# Fitting a helical minibinder to very short patch repair endonuclease

The site on very short patch repair endonuclease posed a problem of mixed chemistry. Aromatic side chains lay among charged and polar ones, many of them on loops. A binder covering such a surface has to bury rings while giving the nearby polar groups either partners or access to water.

The target sequence: MIDTLSPEQRSERMARIRGRDTKPELSIRKALHARGFRYRLHDKRLPGKPDLVFPSRRKIVFVHGCFWHMHGDACALARMPKSNLDFWRAKLEGNRTRDAMKLEQLGAMGWKVLVVWECELRDMESVLTRLMTFLNEDAGEMK

The starting minibinder, 91 residues long: GSKRALRKLKRIMKKLPKKVQRKVERLVRRFIREVNKAKIKDIYKLFKKYFDKIEKTFDDNGISEDLGRKILFAFTDLEEALKKEKEAAAQ

Predicted starting complex, target first:
């Protein structure tokens, strides 16, 4: 396919893709945008700088990398490295503690939060169903 | 060794946006210089210092978690290789 973008537009598009987005997060964003949802990205004013913020709905979606957020021992994407285990375990435990604190803070501020794990994106249809249910629910119904 | 570990790290860093790549390369060069001057017992503290600086650079610039992980794993391998070489030289 021939690229019809100008050199400057092509450069800006490539920089945006390389600099900001993971492949899984981008897939979710594209699917939601195509379905008419609008959101803010990585809002620095909120605890945790959430990946997707839906202000009118008072809802937040985090897309968690399974390794960095310690999804669990059963998750192949969350496997620990073979070396420097003490360092990495302390690092990841700290991340998990901060994650829990940020979720509590957001809840206290009245936000409803959904976490999508990297490994769940193998079944994008299931993730999208869960996201659509979450985003369309009245506040206070999601568990 | 450390030369091979550094080559691998540089190869992965090429996937970073150029501005971010240059900043992280400077941090890695500073880390190597400080390790070369440091006592072996101080290498872990230097490693943590530069690991945190690199991680903050990735956070500030929105680098994907997967790419950040791969780079930080390679940085960990570089530290291990540098430490082993320093230990051998102290023999």
């Amino acid at each position: 396919m021939i690229d019809t973008l100008s050199p400057e537009q092509r450069s800006e598009r490539m920089a945006r893709i390389r600099g900001r987005d993971t492949k899984p997060e981008l897939s979710i964003r594209k699917a939601l945008h195509a379905r008419g949802f609008r959101y803010r990205l990585h809002d620095k004013r909120l605890p945790g700088k959430p990946d997707l913020v839906f202000p009118s709905r008072r809802k937040i979606v985090f897309v968690h990398g399974c390794f960095w957020h310690m999804h669990g021992d059963a998750c192949a994407l969350a496997r620990m490295p073979k070396s420097n285990l003490d360092f990495w375990r302390a690092k990841l435990e700290g991340n998990r503690t901060r994650d829990a604190m940020k979720l509590e803070q957001l809840g206290a501020m009245g936000w409803k939060v959904l976490v999508v794990w990297e490994c769940e994106l193998r079944d994008m249809e299931s993730v999208l169903t869960r996201l659509m249910t979450f985003l369309n629910e009245d506040a206070g119904e999601m568990k | 060794g450390s030369k091979r570990a550094l080559r691998k790290l540089k190869r992965i860093m090429k996937k970073l946006p150029k501005k971010v790549q240059r900043k992280v390369e400077r941090l890695v060069r500073r880390f190597i210089r400080e390790v070369n001057k440091a006592k072996i017992k101080d290498i872990y503290k230097l490693f943590k210092k530069y690991f945190d600086k690199i991680e903050k650079t990735f956070d500030d610039n929105g680098i994907s978690e997967d790419l950040g992980r791969k780079i930080l794993f390679a940085f960990t391998d570089l530290e291990e290789a540098l430490k082993k070489e320093k230990e051998a030289a102290a023999q």

Binder helix 3 initially laid Y44, F47, K48 and F51 against target F87, while helix 4 reached target F67, W68, N84 and W88. Each variant was made from the best design so far, called the parent, and compared with it. All structures and binding effects described here were computed, not measured.

## Helix 4 and its surroundings

The first variant, E65V/F73L, left the modelled interface about as it was. Binder E65 had hydrogen-bonded to target G65 and W68, whereas valine only grazed target R20. Leucine at binder position 73 kept the ring's contacts with target F67 and W88 and exchanged P81 for W68. The binder shifted on the target, and neither change was kept.

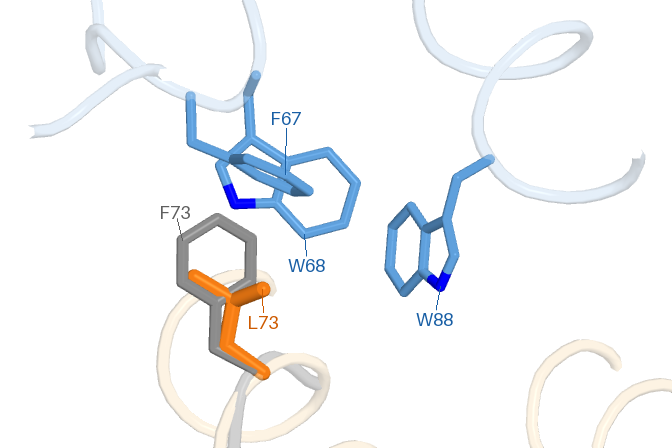
F73L beside target F67, W68 and W88, with the old binder laid onto the new pose; close-ups show the old side chain in gray, the new in orange and target residues in blue. Throughout, dashed lines are the polar contacts of just the one model drawn; the discussion ignores those that don't recur across predictions.

With K48R/F73K, the modelled interface deteriorated. Binder K48 had rested on target F87, and binder F73 on target F67, P81 and W88, but the variant could not be placed reliably. A charge among those nonpolar rings seemed the likelier cause, although the two changes were not separated.

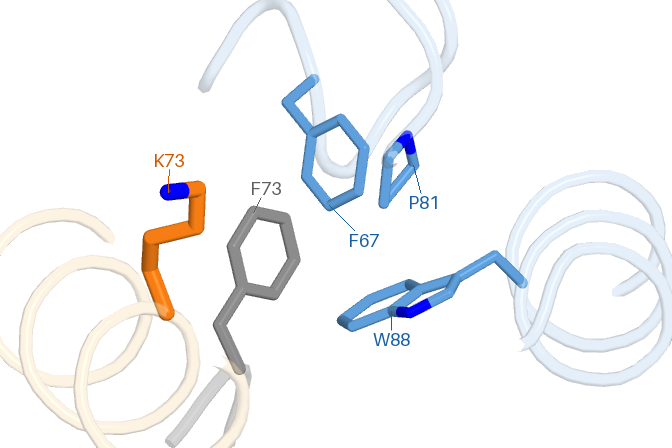
F73K with target F67, P81 and W88.

G1S/T76I made the modelled interface deteriorate, leaving the binding arrangement uncertain. Binder G1 had no lasting target contact, while T76 lay against target N84. A larger side chain without a hydroxyl may have suited that polar neighbour poorly, though an effect of G1S could not be excluded.

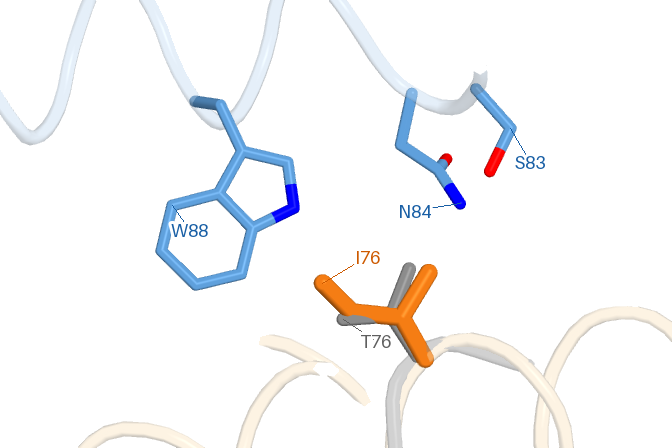
T76I near target S83, N84 and W88, with the variant laid onto the parent's pose.

K15M/I63R made little difference to the modelled interface. Methionine lost binder K15's glancing contact with target R18, and arginine reached target W68 from a previously unengaged loop position. As the binder shifted, however, its E65 lost a backbone hydrogen bond to W68 and its R69 left that ring, so gains and losses may have cancelled.

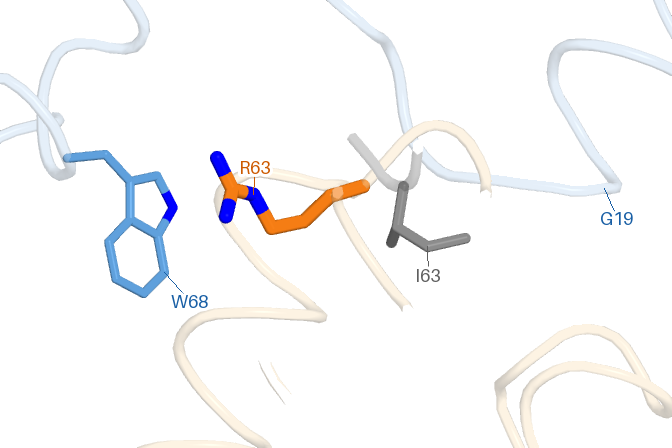
I63R with target G19 and W68.

The modelled interface deteriorated under E55M/R69Q, and no dependable pose emerged. Binder E55 had formed a salt bridge with target K91, and binder R69 had lain against target F67 and W68. Methionine cannot pair with lysine's charge, and glutamine lacks arginine's positive charge, which aromatic faces attract. Either loss could have contributed.

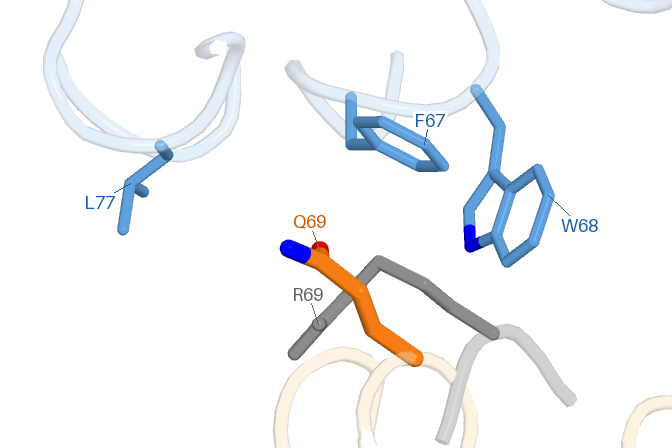
R69Q near target F67, W68 and L77.

After E55Q/N61Y, the modelled interface held roughly level. Glutamine replaced the salt bridge to target K91 with a hydrogen bond, suggesting that a neutral polar partner could suffice. Binder Y61 brushed target R18, where asparagine had made no steady contact. The pose moved, and binder E65 lost its backbone hydrogen bond to target W68.

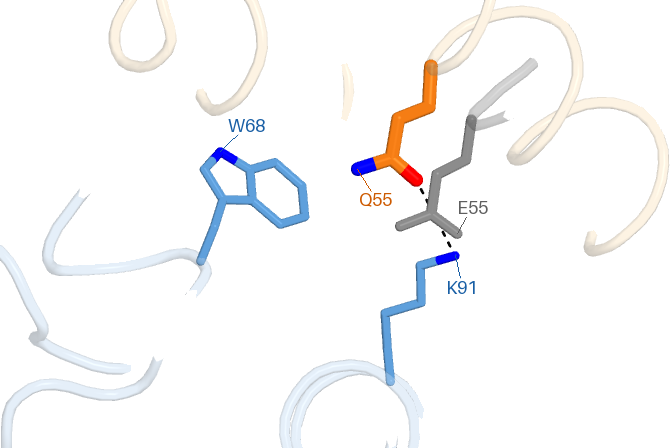
E55Q with target W68 and K91.

D59N/R69A left the modelled interface essentially unchanged. Binder position 59 engaged the target in neither form, and A69 kept arginine's contact with target W68 while losing F67. The arginine thus appeared dispensable, which cast some suspicion back on E55M in the earlier pair.

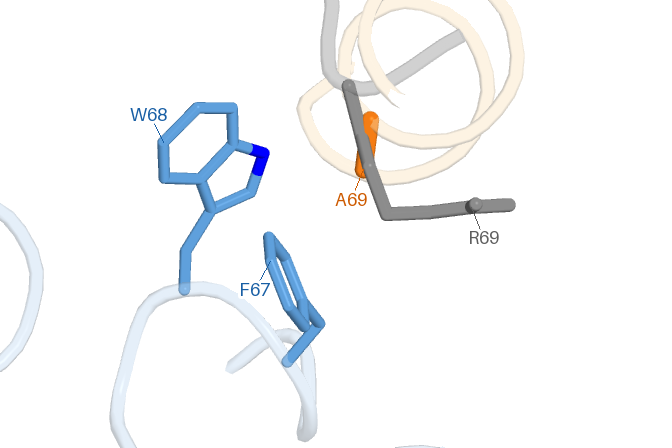
R69A beside target F67 and W68.

## The target helix bearing F87, W88 and K91

F51W/F73V caused the modelled interface to deteriorate. Binder F51 had nestled against target F87, W88 and K91, with binder F73 also meeting W88, but the variant had no trustworthy placement. Tryptophan may have crowded one position, or valine underfilled the other.

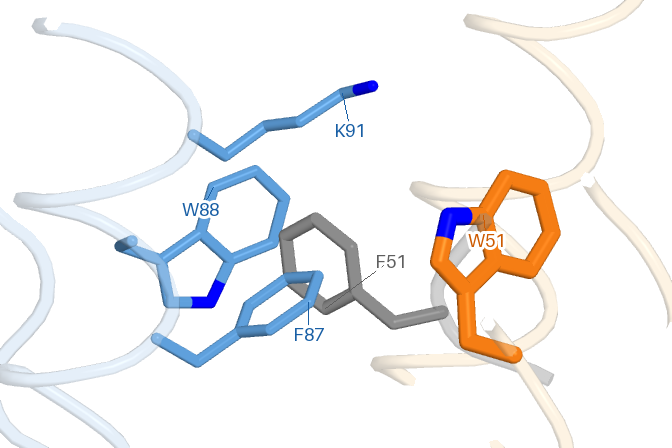
F51W with target F87, W88 and K91.

With F51L/E79H, the modelled interface fared much like the parent's. In a shifted pose, leucine still met target F87, W88 and K91, while histidine gave up binder E79's faint contact with target N84. A nonpolar side chain could apparently serve at position 51 without being aromatic.

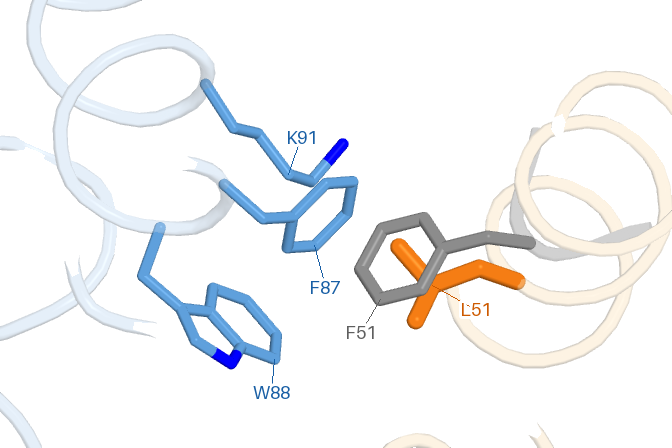
F51L beside target F87, W88 and K91.

F51G/E79K, at the same positions, made the modelled interface deteriorate, and the pose became uncertain. Glycine left no side chain to cover target F87 and W88, a plausible cause, although the charge reversal near target N84 might also have mattered.

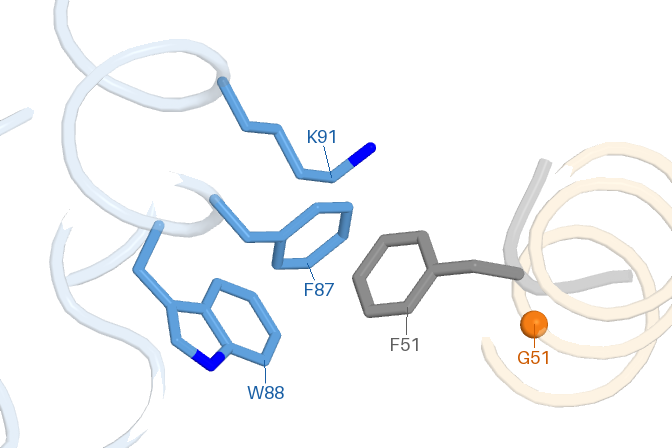
F51G near target F87, W88 and K91.

Under F51K alone, the modelled interface deteriorated sharply. No reliable arrangement replaced the one in which phenylalanine had met target F87, W88 and K91. Lysine there would presumably have had to shed water from its charge while approaching the like charge of K91.

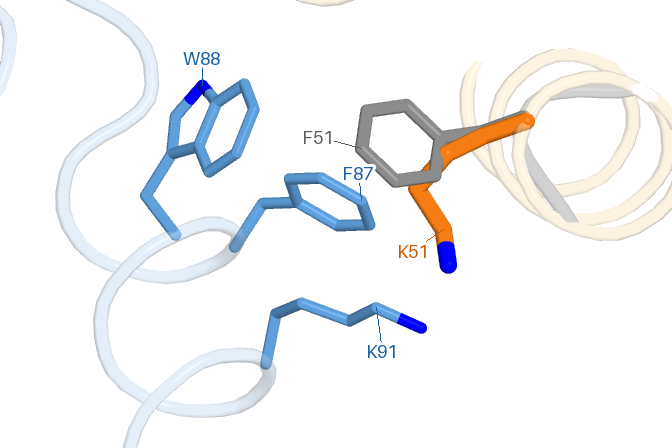
F51K with target F87, W88 and K91, the variant laid onto the parent's pose.

The single change F51Y led the modelled interface to deteriorate. Tyrosine added only a hydroxyl to the ring that had met target F87, W88 and K91, yet the binder could no longer be placed with confidence. Taken together, these variants suggested a snug, nonpolar space around position 51.

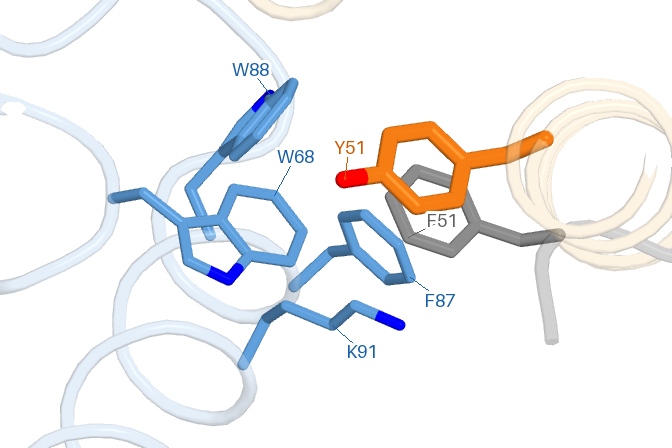
F51Y among target W68, F87, W88 and K91.

## The rim at target S83 and N84

K23Q/D77E had no appreciable effect on the modelled interface. Binder position 23 made no lasting contact before or after, and the longer acid at position 77 merely skimmed target S83, as aspartate had.

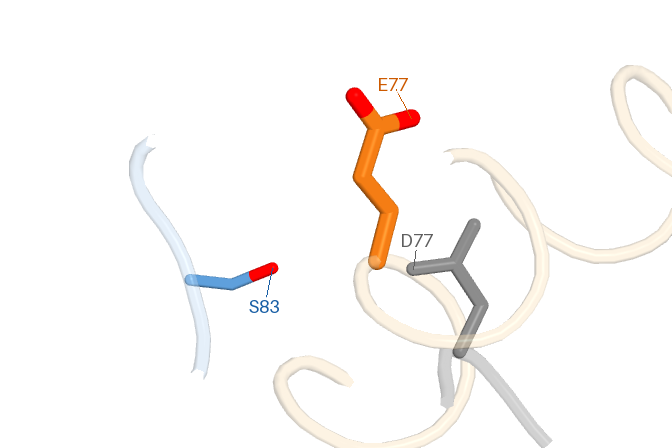
D77E beside target S83.

The modelled interface stayed about level with D52A/E80D. Alanine dropped binder D52's marginal contact with target K91, and the shorter acid at position 80 grazed target N84 instead of S83. Binder K48 also came off target F87, at no evident net cost. The starting design remained the parent.

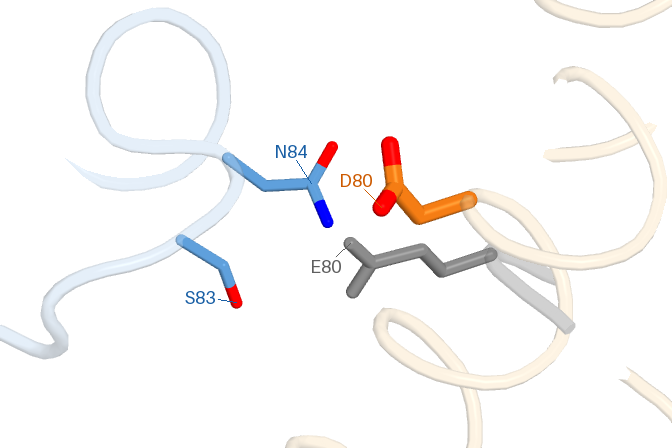
E80D with target S83 and N84.

## The target's tryptophans and the loop around R20

K15R/G68R improved the modelled interface and became the parent. Binder G68 had scarcely reached target W68, whereas arginine packed against it. Position 15 exchanged a light touch on target R18 for one on D21, and binder K48 lost contact with target F87. Laying a long, cationic side chain against tryptophan was the likelier source of the gain, but neither change was tried alone.

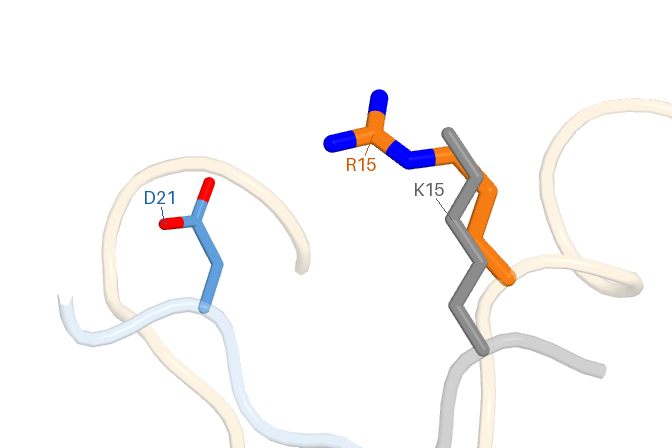
K15R near target D21.

With F47Y, the modelled interface improved greatly, and the change was carried forward. Phenylalanine had rested on target F87; tyrosine kept that contact, reached target N84 and hydrogen-bonded to target W88. Binder Y44 gained contact with N84 and binder K48 returned to F87, while binder T76 lost the contacts it had in this parent with N84 and W88. The same added hydroxyl had been unfavourable at position 51. Here it found a partner, presumably the indole NH, which probably repaid the cost of taking it out of water.

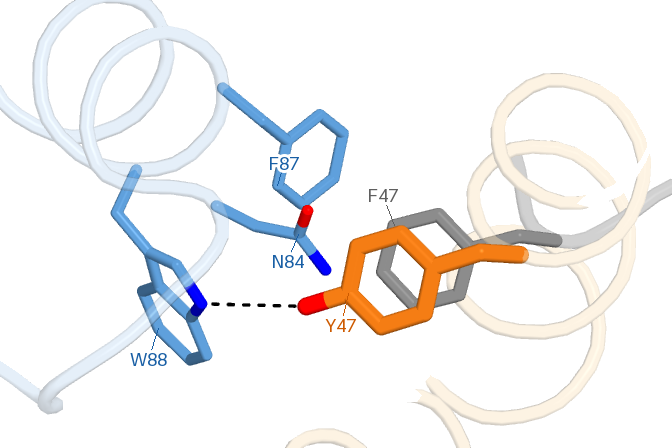
F47Y with target N84, F87 and W88.

K14Y/I63V improved the modelled interface, and both changes joined the parent. Binder Y14 lightly touched target R20, where lysine had made no steady contact, and V63 brushed target D21 where isoleucine had brushed G19. Such faint contacts did not explain the gain.

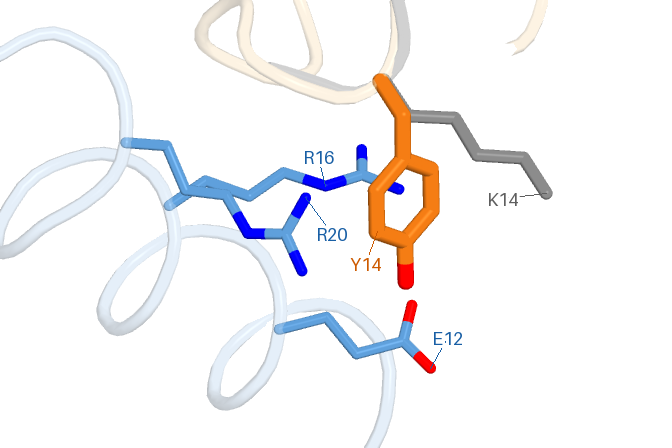
K14Y near target E12, R16 and R20, with the old binder laid onto the new pose.

Y14H/K18W left the modelled interface much the same and was not kept. Binder H14 made a backbone hydrogen bond with target R20 in place of tyrosine's light touch, while binder position 18 stayed unengaged. An extra hydrogen bond did not guarantee a predicted gain.

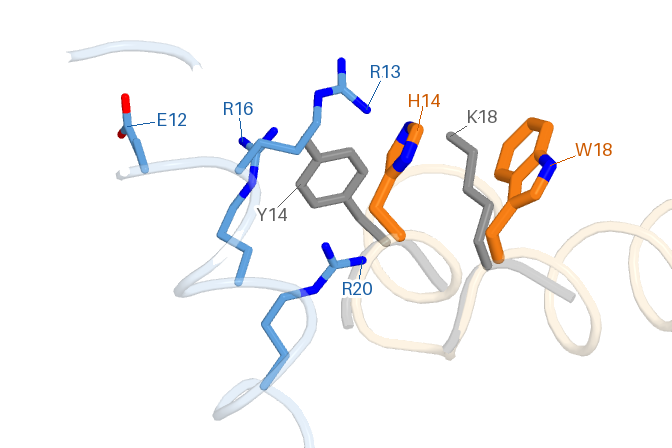
Y14H/K18W with target E12, R13, R16 and R20.

## The target loop from G65 to H69

On changing E65S alone, the modelled interface deteriorated, so glutamate stayed. Serine retained the packing and backbone hydrogen bond with target W68 but lost the hydrogen bonds to target H69 and the backbone of G65, probably because it was too short. A new contact between binder T76 and target S83 did not compensate. Valine had been tolerated here earlier, but alongside F73L, in a shifted pose and from a parent without the H69 bond, so glutamate's value seemed to depend on its setting.

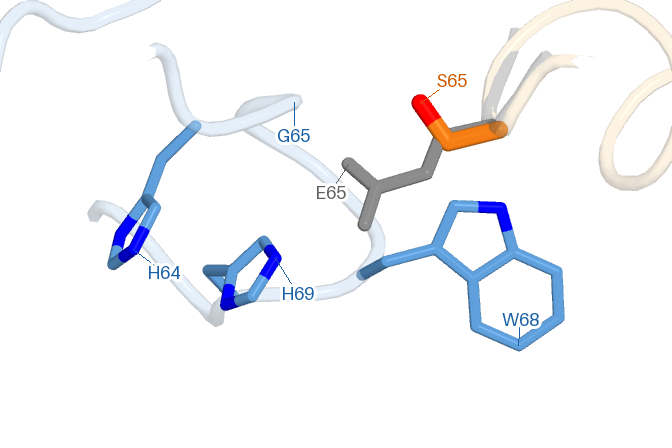
E65S beside target H64, G65, W68 and H69.

## The interface as a whole

The best design carried K14Y/K15R/F47Y/I63V/G68R. Its modelled interface was predicted with confidence and had improved greatly over the start.

Its sequence: GSKRALRKLKRIMYRLPKKVQRKVERLVRRFIREVNKAKIKDIYKLYKKYFDKIEKTFDDNGVSEDLRRKILFAFTDLEEALKKEKEAAAQ

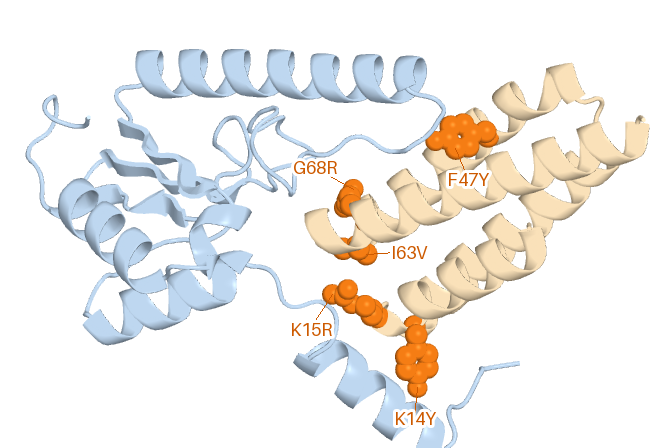
The final complex, with the target in pale blue, the binder in pale orange and side chains that differ from the start as orange spheres.

The predictions favoured a binder that covered the target's aromatic rings with nonpolar side chains. Binder Y44, Y47, K48 and F51 gathered around target F87, while binder L72 and F73 linked target W88 to W68 and F67. Position 47 did best with tyrosine, which both packed and hydrogen-bonded. Positions 51 and 73 accepted phenylalanine or, in paired changes, leucine.

Around this core, the predictions favoured glutamate at binder position 65 to reach target G65 and H69, a polar partner for target K91 at position 55, and probably arginine at position 68 against target W68. In the final model, binder R15, G62, S64 and L67 also held the target loop bearing R20, D21 and K23, and binder E79 hydrogen-bonded to target N84, though their separate contributions were unknown.

The computed outcomes argued most directly against lysine or tyrosine at position 51 and serine at position 65. With less certainty, because other changes came with them, they also argued against glycine or tryptophan at 51, lysine or valine at 73, methionine at 55 and isoleucine at 76.